Side-chain swaps in a minibinder against a ComF family protein

The starting design was a 74-residue minibinder directed at a ComF family protein, or possibly one domain of it, from an Acidimicrobiia bacterium.

Target: MVGGALVVRGAFAHIGMAKRLVHDLKYRGLVGRVTALAPTMATNLPADAAVLVPVPRSVVRRLQLGIDPGLELALAVSGLTGLPVGRDLAPPLWRARHAGKGRDRRAPVRFTARRPSRSGTVIVDDVVTTGATLVAAHRALGPGVIGAITATSAGV

Starting design: MSKEELLKEGKKVYKEEIKETKDKEEKENLKNIELKVSKDGNLQLILKSEKDIKAAVQLMVRLLKVGLPSEFVI

Predicted starting complex, target first:
């Protein structure tokens, strides 16, 4: 466990229009969908937020879509709030054993931080489900992280 | 809505979620969650461990559906 509490807020339930907007962003590369999501995400920022750090997509997904949903959401929130965006998490490295194996195999989510977390770091991602991605990002970034915001929360 | 009323409504949803959850382990994870209202007036789900996050997200979704935005804390 890294020090400091992590407060996680999702802007919308992952249903209906919010689900479709996130799907369009993630799988169809429709970057403009962030304009419907970002305002509510911005209202969820903690008062002492100082820098937005997006959760990166794997190299494979980024090459397939040409966009990074976490980065695009962070940039949209930045435009509304004036907070800087730091690409402080390196994209997940290639995981040949997992990527080339059957669908029943899964690797743990791991990130490498490019720098120690700045005070007031808020993690930005598109969807929270099990929390594995956010926990991994928090662990990699360290104690400067004060919260995480997502566009949606998806009960599984 | 007062902080007291928010907590009361949040606890109502929490009890229903526990009641409707069939999986024994998920039900126990839900029971680990403490509900409170923050100084800022936010409904908070206080978790004991990372294993409780899935249950917390499920509860957050249910809360959002009835107009009770919430956050979880680990």
């Amino acid at each position: 466990m890294v020090g400091g509490a992590l407060v996680v807020r999702g802007a919308f339930a992952h249903i209906g229009m919010a689900k479709r907007l996130v799907h369009d962003l993630k799988y169809r590369g429709l970057v403009g969908r962030v304009t419907a999501l970002a305002p509510t995400m911005a209202t969820n920022l903690p008062a002492d937020a100082a820098v937005l750090v997006p959760v990166p997509r794997s190299v494979v997904r980024r090459l397939q879509l040409g966009i990074d949903p976490g980065l695009e959401l962070a940039l949209a929130v930045s435009g509304l709030t004036g907070l800087p965006v730091g690409r402080d998490l390196a994209p997940p490295l290639w995981r040949a054993r997992h990527a080339g194996k059957g669908r029943d195999r899964r690797a743990p989510v791991r990130f490498t931080a490019r720098r120690p977390s700045r005070s007031g770091t808020v993690i930005v991602d598109d969807v929270v489900t099990t929390g594995a991605t956010l926990v991994a990002a928090h662990r990699a970034l360290g104690p400067g992280v004060i919260g995480a915001i997502t566009a949606t929360s998806a009960g599984v | 809505m007062s902080k007291e009323e928010l907590l009361k409504e949040g606890k109502k949803v929490y009890k229903e979620e526990i009641k409707e959850t069939k999986d024994k382990e998920e039900k126990e994870n839900l029971k680990n969650i403490e509900l409170k209202v923050s100084k800022d007036g936010n409904l908070q789900l206080i978790l004991k461990s990372e294993k409780d996050i899935k249950a917390a997200v499920q509860l957050m979704v249910r809360l959002l559906k009835v107009g009770l935005p919430s956050e979880f804390v680990i």

The binder's third helix lay across the target's loops around Phe12, Thr130 and Ser153, with its Glu50 forming a salt bridge to target Arg139. Its third strand ran alongside the target's Leu6 to Arg9, joined by backbone hydrogen bonds. All structures and outcomes here are computed predictions, untested by experiment. Each mutant carried one swap and was compared with the reference, the best design so far, which was initially the starting design.

(1) Binding after K54E was predicted to be much weaker. Lys54, in the binder's third helix, had rested against target Val156, whereas the glutamate mutant could not be placed reliably. The swap reversed a charge, but the original contact did not reveal why that should matter.

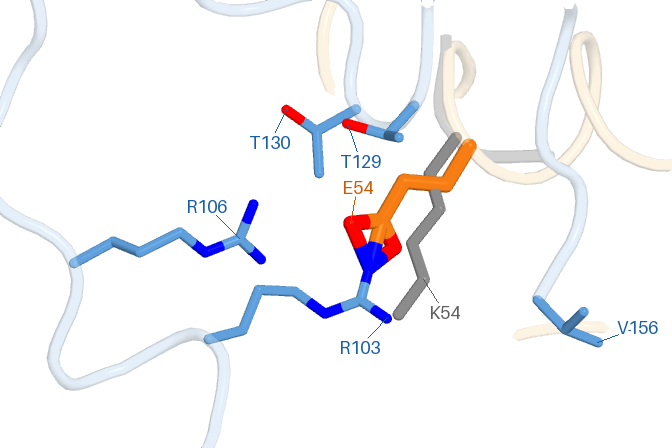
K54E near target Thr129, Thr130 and Val156, with the old side chain gray, the new one orange and target residues blue. In every panel, a dashed line is a polar contact in that particular model; some don't hold up in repeat predictions, and the text doesn't count them.

(2) The K65Q mutant, modelled with the target, seemed a much weaker binder. Lys65, further along the same helix, had leaned on target Ile15, and with glutamine the binding position became uncertain. A shorter, neutral side chain may have been a poor substitute for lysine's long hydrocarbon stem and charged tip.

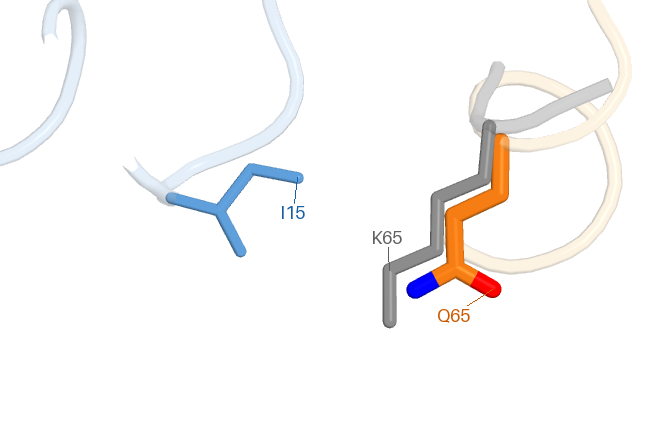
K65Q beside target Ile15, with the mutant laid onto the earlier design's pose.

(3) K65A was predicted to bind more loosely than the reference. Alanine made no lasting contact with the target, presumably being too short to reach its Ile15. Yet it cost less than glutamine, so length alone did not explain this position.

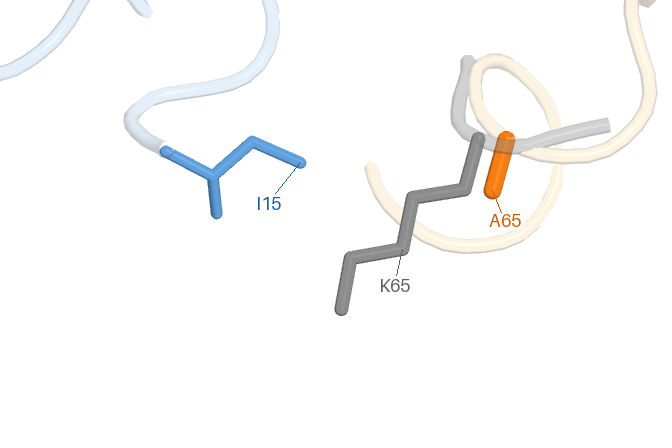
K65A beside target Ile15.

(4) Relative to the reference, I74S sharply lowered predicted affinity. The binder's last residue, Ile74, had met target Leu6 through both packing and a backbone hydrogen bond. The serine mutant had no dependable placement, suggesting that this strand end needed nonpolar bulk as well as backbone pairing.

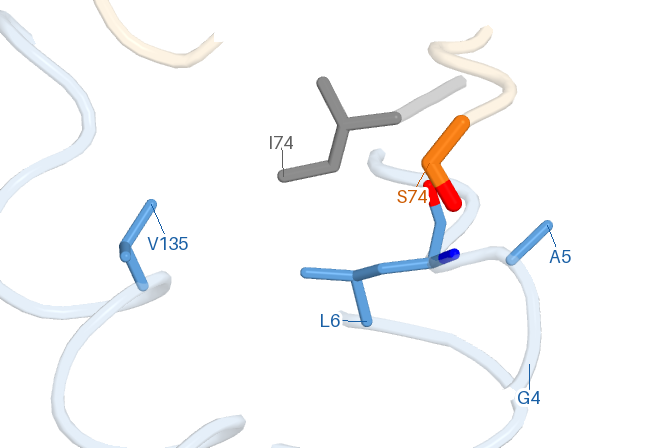
I74S near target Ala5, Leu6 and Val135, with the mutant laid onto the earlier design's pose.

(5) Binding after K54P was predicted to be stronger, and this mutant became the reference. Lysine's packing against target Val156 gave way to light contact with target Thr129, Thr130 and Val156. Such faint contacts did not explain the gain, though proline's rigid ring may have suited the local backbone. A positive charge was evidently unnecessary here.

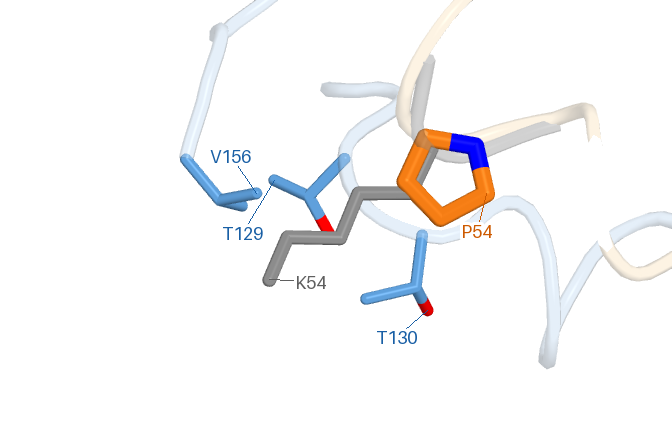
K54P near target Thr129, Thr130 and Val156.

(6) The modelled S70A mutant appeared to be a weaker binder. Ser70, in the binder's third strand, had only brushed target Val8 and Arg9. Alanine kept neither contact, and binder Val73 lost its packing against target Val7, so the hydroxyl may have helped position the strand.

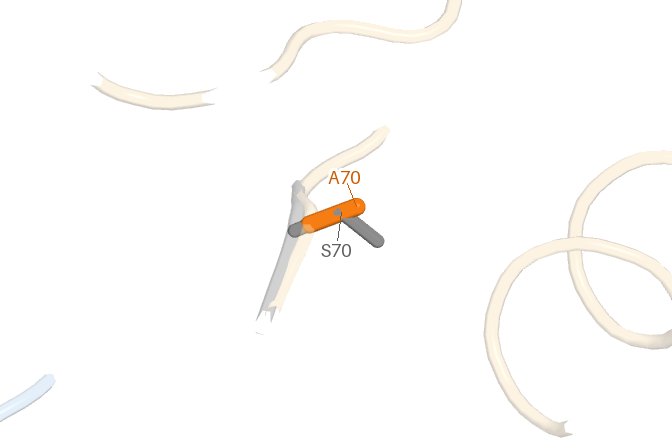
S70A, with no target residue close enough to be drawn.

(7) Q58N was predicted to bind more tightly than the reference and replaced it. Gln58, in the binder's third helix, had hydrogen-bonded to the backbone of target Val156 at the start, but in the Pro54 reference it merely grazed target Gly155. Asparagine restored that bond, probably because its shorter reach placed the amide better.

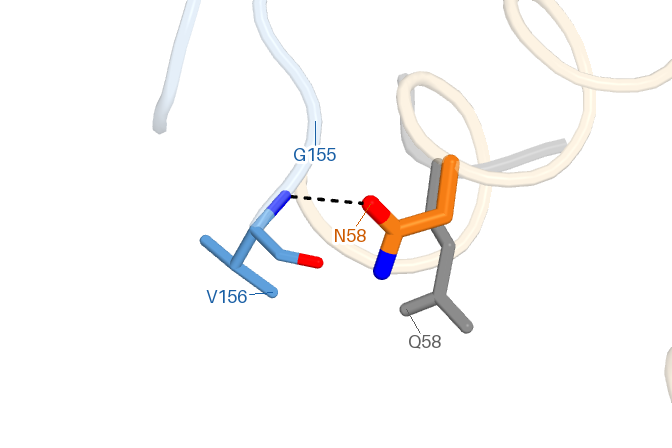
Q58N beside target Gly155 and Val156.

(8) Against the reference, V61H greatly lowered predicted affinity. Val61, in the same helix, had sat against target Ala13 and Ser153. Histidine touched target Ala13, His14 and Gly155 and hydrogen-bonded to the backbone of target Ser153. Binder Val57 and Asn58 also found new contacts, but binder Ile53 left target Thr130 and Gly131. The larger ring may have shifted the helix, a costly trade in this design.

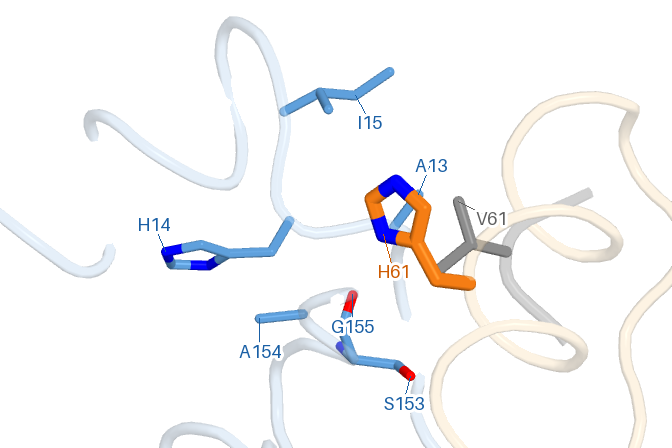
V61H among target Ala13, His14, Ser153 and Gly155.

(9) Binding after M60S was predicted to be weaker. Met60, also in the third helix, had lightly touched target Val8, Gly10 and Ser153, and serine reached only the last. Binder Phe72 also lost contact with target Val128, suggesting that methionine's bulk had supported the neighboring packing.

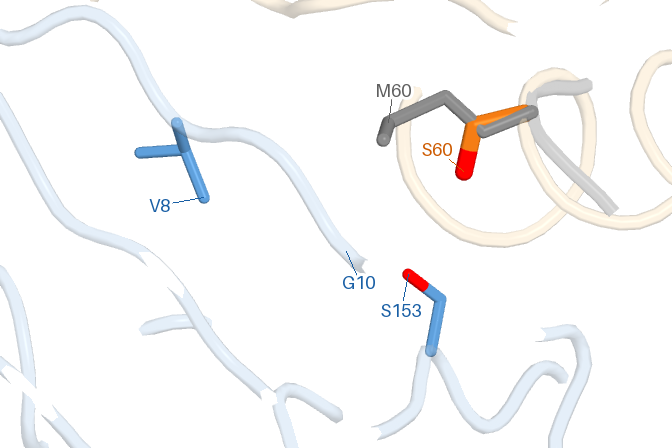
M60S near target Val8, Gly10 and Ser153.

(10) The V73E mutant came out of the modelling as a much weaker binder. Val73 had nestled against target Val7 in the paired strands, and with glutamate no trustworthy complex emerged. A charged side chain probably suited that nonpolar neighbor poorly, and glutamate is also less inclined to form strands.

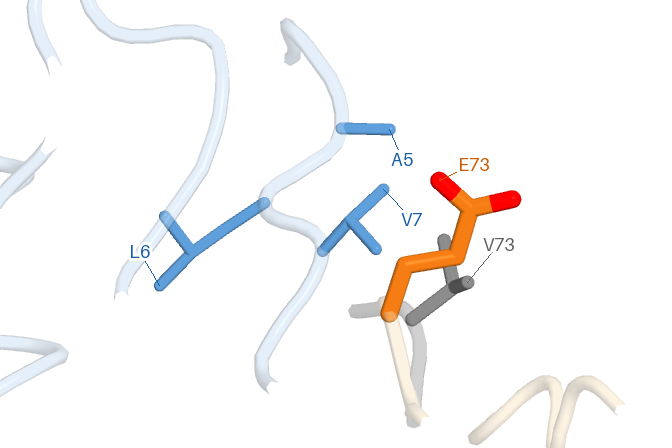
V73E near target Ala5, Leu6 and Val7, with the mutant laid onto the earlier design's pose.

(11) R62Q was predicted to bind about as well as the reference, which stayed in place. Neither side chain at this third-helix position engaged the target consistently, which probably explained the tolerance. Binder Pro54 settled against target Thr130 without evident benefit.

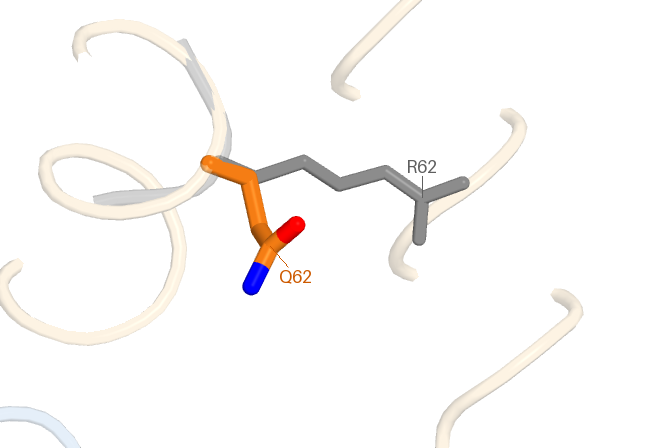
R62Q, with no target residue near enough to be shown.

(12) Compared with the reference, K65E steeply lowered predicted affinity. Where lysine had lain against target Ile15, glutamate left the complex without a reliable arrangement. Together with the glutamine and alanine mutants, this suggested that lysine's stem, its positive charge or both mattered.

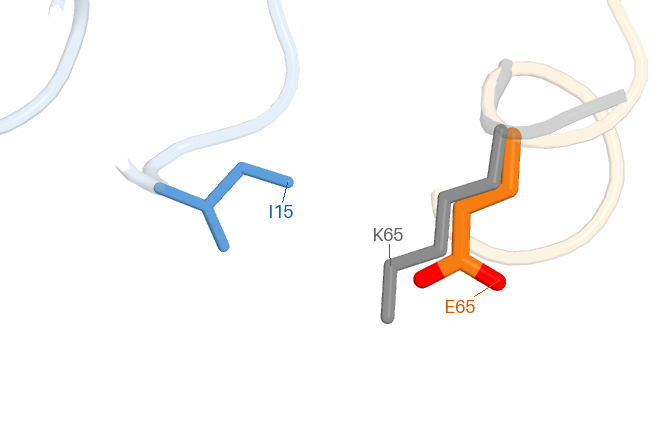
K65E beside target Ile15, with the mutant laid onto the earlier design's pose.

(13) Binding after E71N was predicted to be far weaker. Glu71, in the binder's third strand, had lain against target Val7 and Arg9 and formed a salt bridge with the arginine. Neutral asparagine could not supply that charge pairing, a plausible reason why the mutant's placement was uncertain.

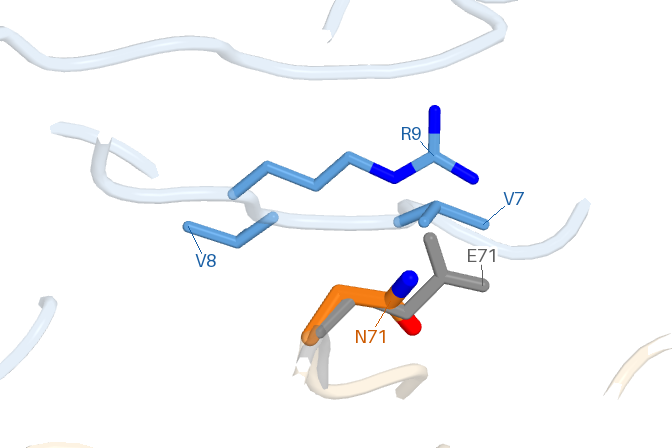
E71N near target Val7, Val8 and Arg9.

(14) The modelled E71D mutant looked like a far weaker binder. Aspartate kept the negative charge but was one methylene shorter, and again no convincing complex formed. Glutamate's length therefore seemed important, perhaps for covering target Val7 while reaching target Arg9.

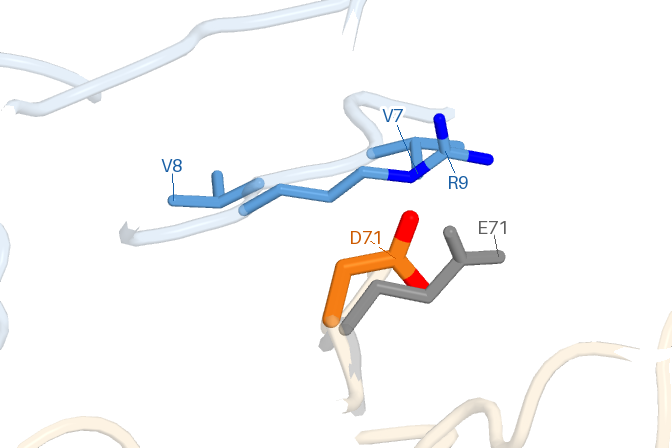
E71D near target Val7, Val8 and Arg9, with the mutant laid onto the earlier design's pose.

(15) N42F was predicted to bind much more tightly and became the reference, with Pro54 and Asn58 carried along. Asn42, in the binder's second strand, had only skimmed target Arg9, whereas phenylalanine pressed against target Arg9 and Asn44. Binder Asp40 gained a salt bridge to that arginine, and binder Val61 gained contact with target Ala154. Aromatic rings pair well with arginine's flat, charged end, so this one may have steadied it for the salt bridge.

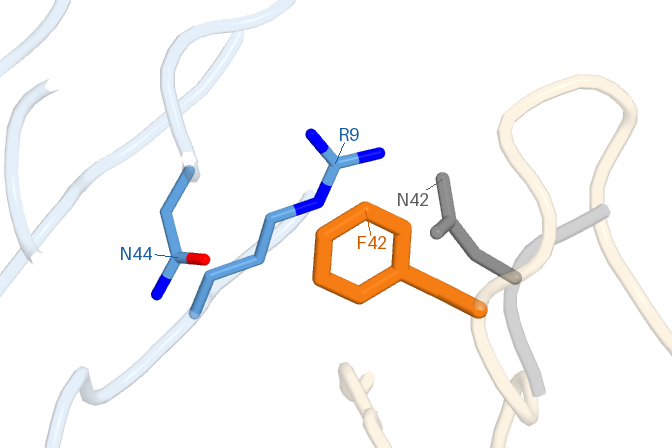
N42F beside target Arg9 and Asn44.

(16) With the Phe42 reference as the baseline, V61H left predicted affinity about level and was not kept. Valine had contacted target Ser153 and Ala154. Histidine lay against target Ala13, His14 and Ser153, hydrogen-bonding to the backbones of the latter two. Binder Ile53 again left target Thr130 and Gly131, so that loss alone could not explain the earlier penalty. The added bond to target His14, or the grip of binder Phe42, may have compensated.

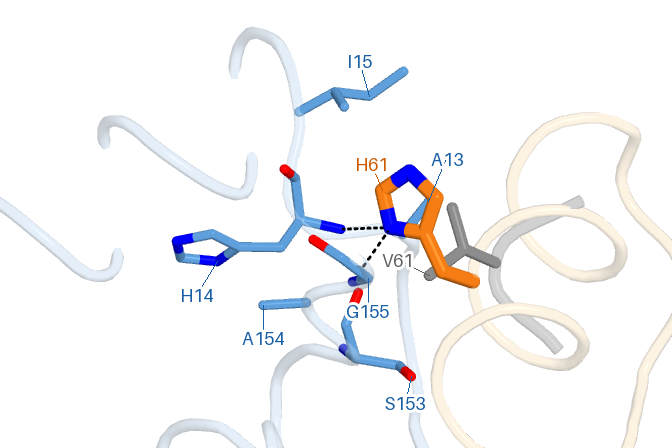
V61H among target Ala13, His14, Ser153 and Ala154.

(17) Binding after V73L was predicted to be much weaker. Leucine still met target Val7, and binder Met60 gained packing against target Ser153, so the contacts did not account for the drop. Valine branches next to the backbone, a strand-favoring shape that both leucine and glutamate lack, and this may have mattered.

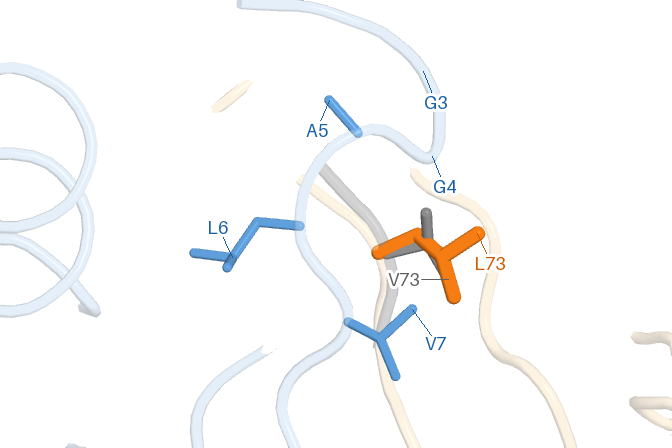
V73L near target Ala5, Leu6 and Val7.

(18) The F72N mutant, modelled with the target, seemed a far weaker binder. Phe72, in the binder's third strand, had filled space against target Val8 and Val128. Asparagine kept the backbone hydrogen bond to target Val8 but lost the packing, and the binder sat differently. The ring had probably anchored it on this nonpolar patch.

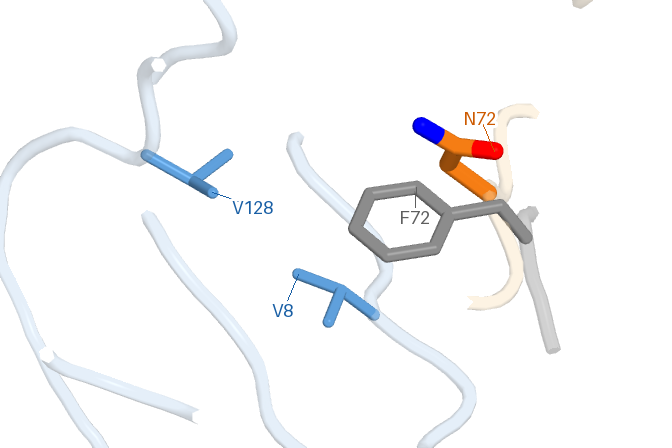
F72N near target Val8 and Val128.

(19) I53M was predicted to bind far more loosely than the reference. Ile53, in the binder's third helix, had fitted against target Thr130 and Gly131. Methionine traded target Thr130 for Val135, while binder Val57 moved from target Ser153 and Ala154 to Val128. The longer, more flexible side chain may have unseated the helix.

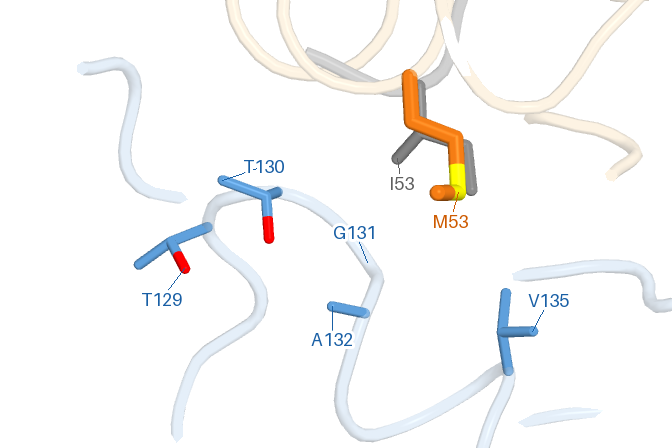
I53M near target Thr130, Gly131 and Val135.

The best design overall combined K54P, Q58N and N42F. It was predicted to bind much more strongly than the starting design, with a confidently modelled interface.

Final design: MSKEELLKEGKKVYKEEIKETKDKEEKENLKNIELKVSKDGFLQLILKSEKDIPAAVNLMVRLLKVGLPSEFVI

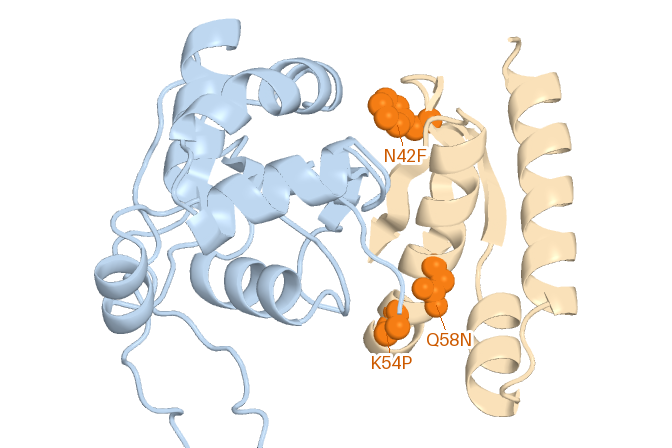
The whole final complex, with the target pale blue, the binder pale orange and side chains that differ from the start as orange spheres.

The predictions favored a binder that paired a strand with the target's Leu6 to Val8 and backed it with well-fitted nonpolar side chains: aromatic Phe72 and branched Val73 and Ile74. They also favored surrounding target Arg9 with the binder's long, acidic Glu71, aromatic Phe42 and acidic Asp40.

Along the binder's helix, the preferred residues were branched Ile53 against target Thr130 and Gly131, compact Pro54, Asn58 with its short amide reaching the target's Val156 backbone, and Lys65 against target Ile15. Val61 was the safer choice, since histidine was at best neutral, while position 62 tolerated glutamine. Binder Glu50, Val57 and Leu64 also carried the interface but were never varied.

The predictions argued against polar replacements at binder positions 72 to 74, glutamate at 54 or 65, and trimming lightly contacting residues such as Met60 and Ser70. Even conservative swaps such as E71D, V73L and I53M were predicted to be costly, suggesting that this target demanded the right length and shape as well as the right chemistry.